Substitutions in a minibinder against a DUF6699 protein

The target is a DUF6699 domain-containing protein from Gloeophyllaceae.

Target sequence: MPFVTLHSLLRYSHFRRSGCRILWDVRSDPHHGSVRHYRSYQPLSYARLAEFATRPPVYSMTIKCNVFPFPASWRIYVANPRGVCVLDVLLAIAHALRTPVTRAEWQRLSRKQREGVGAAFNQRWSHSPDAYYERSRGVRRIDCLQRHTRFAGLSRSWDAPYMWTMTLARQR

Starting binder: MVTIEQVEEAFKVLDYRFAALFEELKEIMEEGSGEISIEELKELKKNLKEPYRSAFEIVIEILEKNQ

Co-folded model of the target and the binder:
């Protein structure tokens, strides 16, 4: 297996356990200045976001997150035939989180999970500028994160050699 | 005090999956003087979860042995 070093902007800090070098709420579209450097608080340039996510470059990545109620089935796939860049990773995460929760998935949640997810959903649609649209579309995977929406980085998964584990932390 | 080169050499005994740990430590050292004491390494170890904590202990032991 070739060594693959993850870009420092995406890397979960093992020594600090406080997160990574970017400030990003995964509810936000990564294009519009929502991804900032953790020290300067300035938006990352597109040149920085276009840097390869790994050294050497890879053409696909698979990401899991243990905050998800269904980590095995809610894997996030990232692909770019020119090499996966930082922005590709962030976009794939954001896109995956917009996926509706299916009725079968909803039925598999515990009552406590449904209460928390439902509350997060109600807060999201009721504060949306397009509230009727969001309410009519139902619960999305983002709602299952509840308050754990702060991106805290990726680390290498021990149970699969090409798998990355995403850490999400509580906001605030 | 130990250098980045000495740390890199010590990390070579570990499984390749620990390469990310070395890269993070290298960045920490580069933000400072490029050298780090054994005492500082022991402080950093306290923040690690397994399996990283046990692996890093091996690195520290190698570095101590070479002093």
């Amino acid at each position: 297996m070739p060594f693959v070093t993850l870009h420092s902007l995406l890397r979960y800090s093992h020594f600090r356990r406080s997160g990574c070098r970017i400030l990003w709420d995964v509810r936000s579209d990564p294009h519009h200045g929502s991804v900032r450097h953790y020290r300067s608080y300035q938006p990352l340039s597109y040149a920085r976001l276009a840097e390869f996510a790994t050294r050497p470059p890879v053409y696909s990545m698979t990401i899991k997150c243990n905050v998800f109620p269904f980590p095995a089935s809610w894997r996030i796939y990232v692909a770019n035939p020119r090499g996966v860049c930082v922005l590709d990773v962030l976009l794939a995460i954001a896109h995956a989180l917009r996926t509706p929760v299916t009725r079968a998935e909803w039925q598999r949640l515990s009552r406590k999970q449904r209460e928390g997810v439902g509350a997060a959903f109600n807060q999201r649609w009721s504060h949306s500028p397009d509230a009727y649209y969001e309410r009519s579309r139902g619960v999305r995977r983002i709602d299952c994160l509840q308050r754990h929406t702060r991106f805290a980085g990726l680390s290498r998964s021990w149970d699969a050699p090409y798998m990355w584990t995403m850490t999400l932390a509580r906001q605030r | 005090m130990v250098t980045i080169e000495q740390v890199e050499e010590a990390f070579k005994v570990l499984d390749y999956r620990f390469a990310a740990l070395f890269e993070e430590l290298k960045e920490i050292m580069e933000e400072g003087s490029g050298e780090i004491s054994i005492e500082e390494l022991k402080e950093l170890k306290k923040n690690l979860k397994e399996p990283y904590r046990s692996a890093f202990e091996i690195v520290i032991e190698i570095l101590e042995k070479n002093q």

All structures and effects described here come from computer prediction, with no binding measured.

1. What does R17H do, given that the binder's Arg17 rests against the target's Arg156 and Trp158? Predicted binding is essentially unchanged. His17 keeps both neighbors and hydrogen-bonds to the target's Ser157 backbone. Around target Trp158, binder Val13 gains contact while Phe18 loses it and Tyr52 loses a hydrogen bond, changes that may cancel. The starting design remains the current lead.

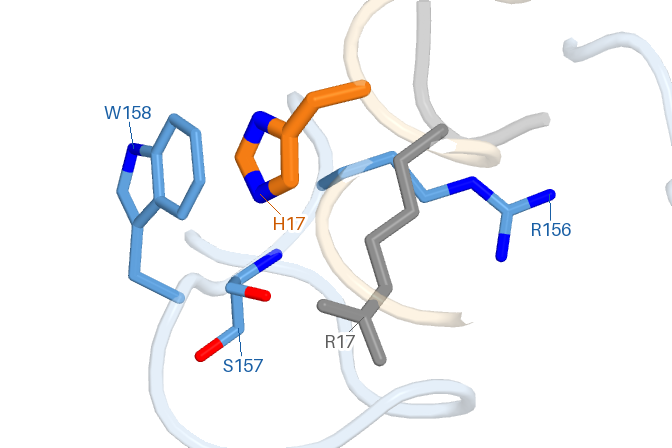
R17H beside target Arg156, Ser157 and Trp158, with the old side chain gray, the new one orange and target residues blue. The close-ups each come from a single predicted structure, whose polar contacts are dashed; the text goes by what most predictions agree on, which may be fewer bonds.

2. Can F56M replace the binder ring that touches target Phe15? Predicted affinity is lower, and the mutant cannot be placed reliably on the target. Flexible methionine probably supports Phe15 less well than a rigid aromatic ring.

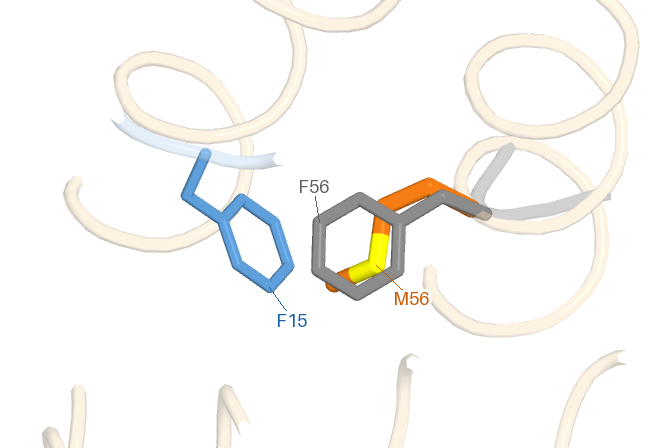
F56M near target Phe15, overlaid on the lead's pose.

3. Binder Leu25, in the second helix, also meets target Phe15; how does L25I fare? It is predicted to diminish binding. Ile25 still reaches Phe15, but binder Phe56 no longer does, and Asn47 loses its hydrogen bond to the Phe15 backbone. Binder Glu31 also loses its salt bridge to target Arg21. Branching close to the backbone may disturb the pocket.

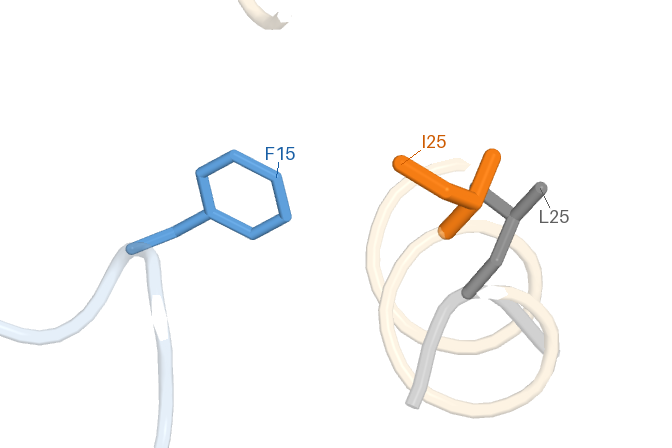
L25I beside target Phe15.

4. What about L25V, a smaller side chain at the same contact with target Phe15? This mutant is expected to be a weaker binder. Val25 touches the ring, but the hydrogen bond from binder Asn47 is again missing, suggesting that leucine's shape matters as well as its hydrophobicity.

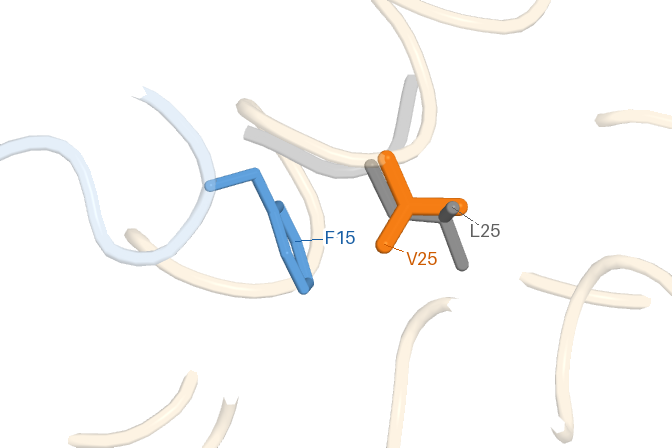
L25V beside target Phe15.

5. What happens with E24W and E27D together? Binder Glu24 hydrogen-bonds to target Ser13 and the backbone of His14 and Phe15, while Glu27 forms salt bridges with target Arg11 and Arg21. Predicted binding is much weaker, and no dependable pose emerges. Bulky tryptophan, unable to accept those hydrogen bonds, is the likelier cause, though the pair does not separate the effects.

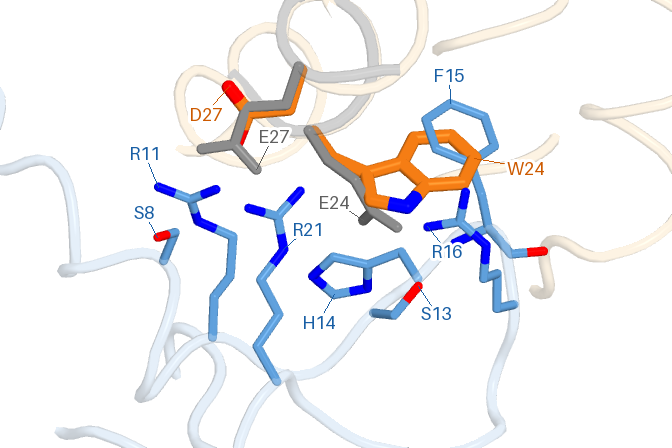
E24W and E27D near target Arg11, Ser13, His14, Phe15 and Arg21, overlaid on the lead's pose.

6. How do Y16I and N47S combine? Binder Tyr16 lies against target Phe3, and Asn47 touches target Phe15 and hydrogen-bonds to its backbone and to target Arg17. The pair is computed to be unfavorable. The binder shifts, Ile16 makes no lasting contact, and Ser47 touches Phe15 without either hydrogen bond. Both replacements may be too short to reach the old partners.

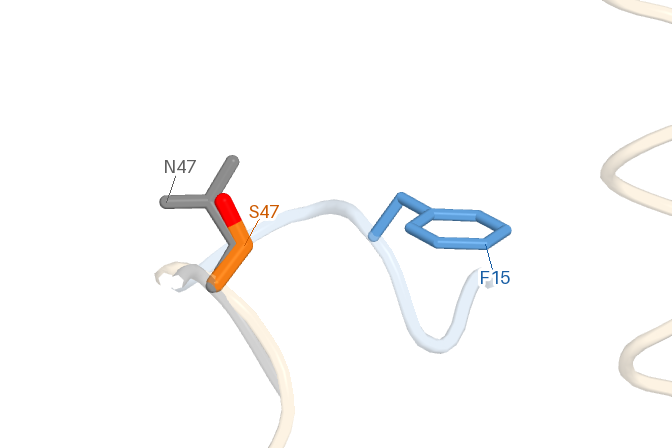
N47S beside target Phe15, with the old binder overlaid on the new pose.

7. What if Y16L and L25W alter the binder's contacts with target Phe3 and Phe15, respectively? Predicted affinity is far lower, and the binder's placement becomes uncertain. Tryptophan may crowd the space Phe15 needs, although losing the tyrosine ring could also contribute.

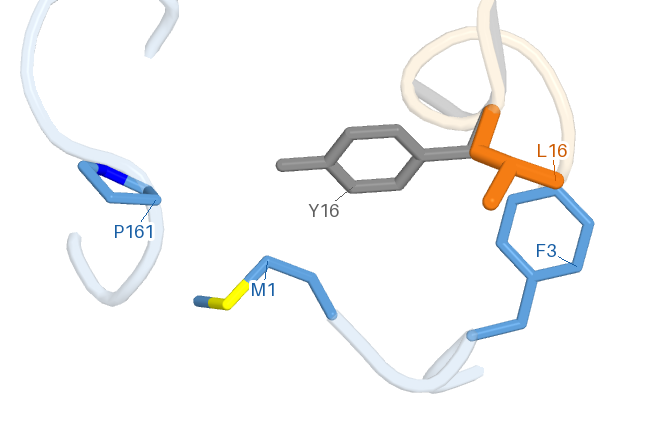
Y16L near target Met1, Phe3 and Pro161, overlaid on the lead's pose.

8. Binder Ala20 only grazes target Arg11; what does A20D do there? It is predicted to boost binding greatly, and this mutant becomes the current lead. Asp20 makes only light contact with target Arg11, Ser155, Arg156 and Trp164, too little to explain the gain. A negative charge near two arginines plausibly helps.

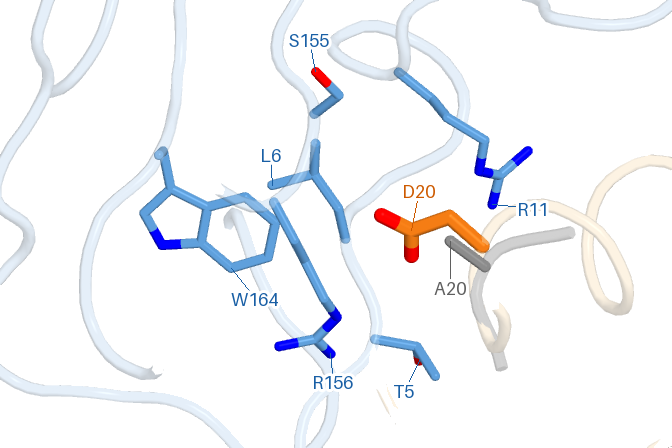
A20D among target Thr5, Leu6, Arg11, Ser155, Arg156 and Trp164.

9. How does reversing a charge with R17E play out? In the current lead, binder Arg17 touches target Trp158 and hydrogen-bonds to the Ser157 backbone. Predicted binding is weaker. Glu17 keeps the Trp158 contact but loses the hydrogen bond, probably because a carboxylate has no hydrogen to donate. It may also suit the aromatic surface less well.

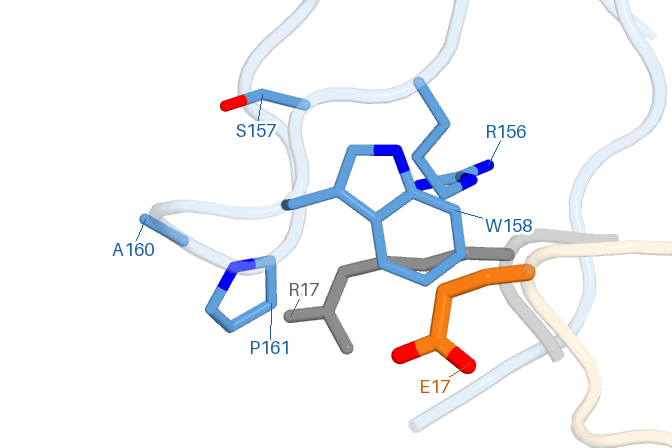
R17E beside target Arg156, Ser157 and Trp158.

10. Binder Pro51, in the fourth helix, sits against target Trp158; what follows from P51F? The mutant is expected to be a much weaker binder, with no well-defined pose. Proline's compact ring often fits neatly against tryptophan, and phenylalanine may be too large or alter the start of the helix.

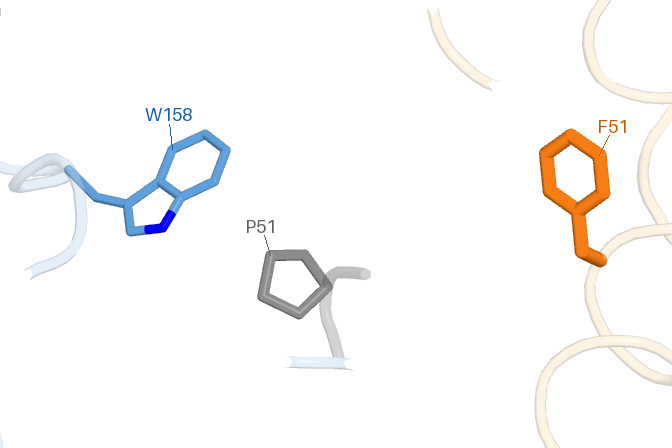
P51F near target Trp158, overlaid on the lead's pose.

11. What comes of pairing E27D with K49E? Binder Glu27 bridges target Arg11 and Arg21, while Lys49, in a loop, has no consistent partner. Predicted affinity is higher, and both substitutions join the current lead. Asp27 keeps both salt bridges, Glu49 forms one with target Arg17, and binder Asp20 now hydrogen-bonds to the target's Leu6 backbone. The more acidic surface likely suits these arginines, but neither substitution can be credited alone.

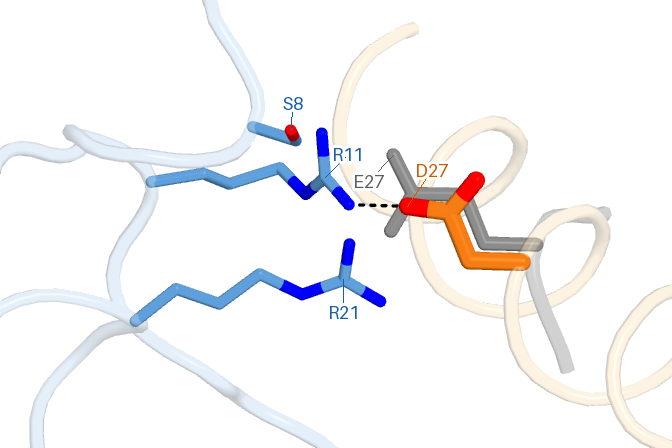
E27D beside target Ser8, Arg11 and Arg21.

12. Binder Leu25 and Phe56 both touch target Phe15; what is the effect of L25R with F56W? The combination is computed to be strongly unfavorable, leaving no trustworthy pose. A charge in a hydrophobic pocket and a larger ring beside it could each be disruptive.

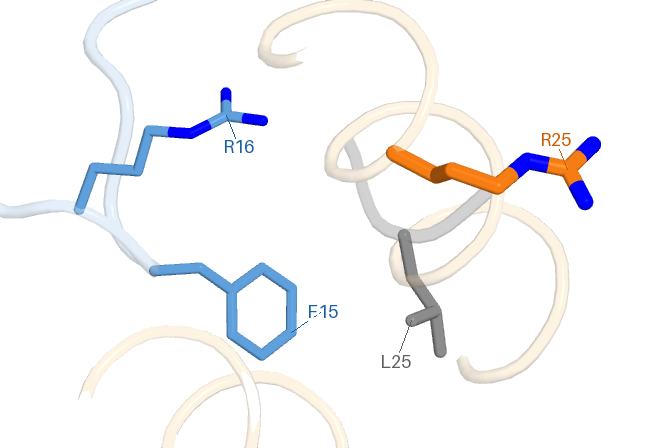
L25R near target Phe15 and Arg16, overlaid on the lead's pose.

13. Does the charge on binder Glu24 matter, as E24Q tests? Glu24 hydrogen-bonds to target Ser13 and the His14 and Phe15 backbone. Predicted binding is far weaker. Gln24 bonds to the backbone of target Tyr12 and His14, giving up the bonds to Ser13 and Phe15. This loop seems to need a carboxylate, whose oxygens both accept hydrogen bonds.

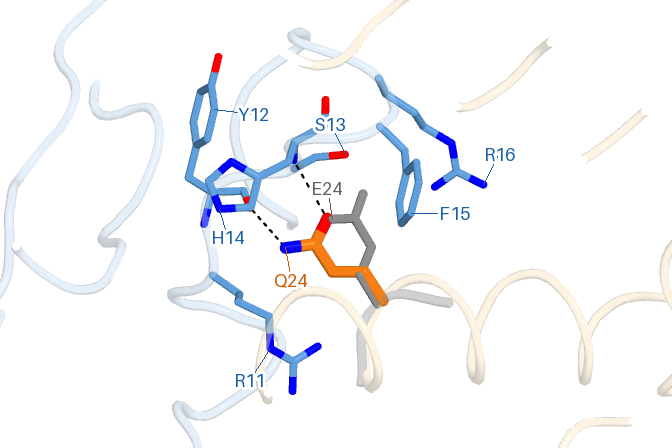
E24Q beside target Arg11, Tyr12, Ser13, His14 and Phe15.

14. How does R17H behave in the current lead, where binder Arg17 touches target Arg156 and Trp158? Here it is predicted to boost binding, and it is carried forward. His17 contacts only Trp158, while binder Ala19 reaches target Phe3 and Glu24 reaches target Arg11. These small shifts do not clearly explain the gain. Since the same substitution was neutral in the starting design, its value appears to depend on the surrounding residues.

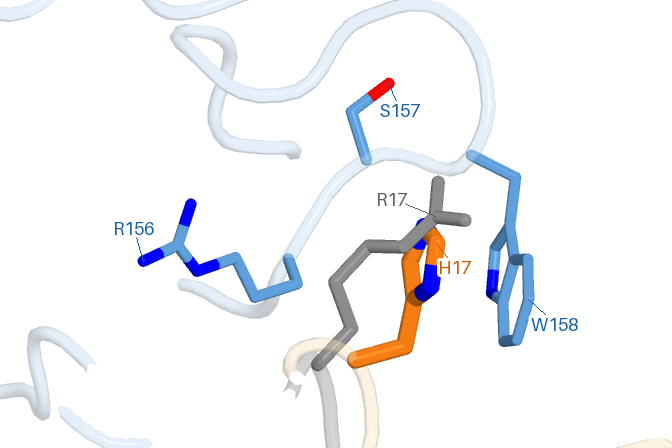
R17H beside target Arg156, Ser157 and Trp158.

15. Binder Glu23 touches target Thr5 and forms a salt bridge with target Arg55; what does E23L change? Predicted affinity is much lower. Leu23 touches Thr5 and target Arg11 but cannot form the salt bridge, and binder Asp20 loses its hold on target Thr5 and Leu6. Hydrophobic contact seems a poor exchange for these interactions.

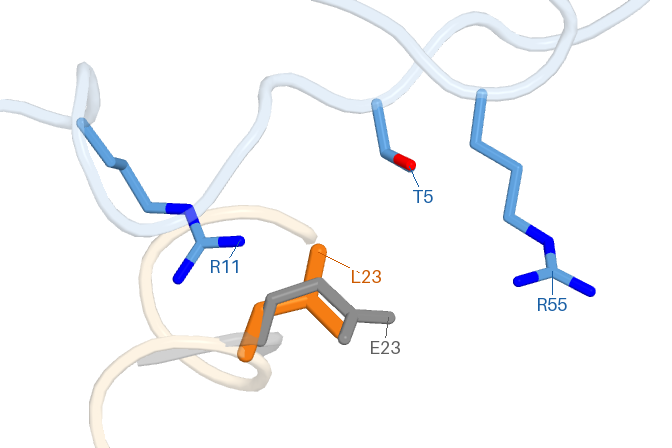
E23L among target Thr5, Arg11 and Arg55.

16. What does an acid do through L25E, where binder Leu25 meets target Phe15? It is predicted to diminish binding sharply, and the mutant finds no reliable position on the target. Burying a carboxylate beside a phenyl ring is probably costly, even on a target rich in arginine.

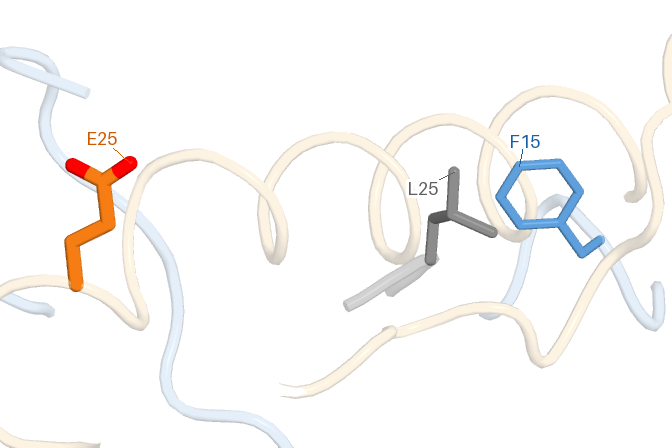
L25E near target Phe15, overlaid on the lead's pose.

The best design overall is mutant 14, carrying R17H, A20D, E27D and K49E. Its interface is modelled with confidence, and its predicted binding is much stronger than the starting design's.

Final binder: MVTIEQVEEAFKVLDYHFADLFEELKDIMEEGSGEISIEELKELKKNLEEPYRSAFEIVIEILEKNQ

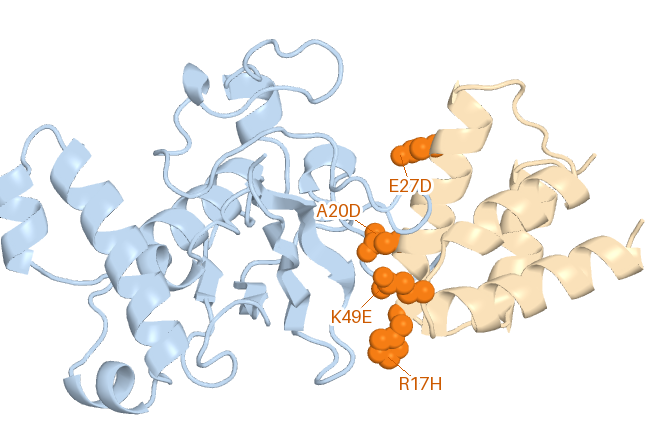
The final complex, with the target pale blue, the binder pale orange and the changed side chains as orange spheres.

The predictions favor a closely fitted hydrophobic pocket for target Phe15, built from binder Leu21, Leu25, Ile28, Leu44, Leu48 and Phe56, with Asn47 bonding to the Phe15 backbone. Target Trp158 is held by binder His17, Phe18, Pro51 and Tyr52, where compact proline and, in the final background, histidine are preferred. Binder Tyr16 covers target Phe3, though it was never changed alone.

Around these patches, the predictions favor acids: binder Glu24 for the target's Ser13 to Phe15 loop, Asp20 near target Leu6 and Arg11, Glu23 for target Arg55, and Asp27 and Glu31 for target Arg21, with Asp27 also reaching Arg11. Glu49 arrived with Asp27, but its salt bridge does not persist in the final model. The changes to avoid are neutralizing Glu23 or Glu24, reshaping or charging Leu25, replacing the ring of Phe56, enlarging Pro51, and placing an acid at binder position 17.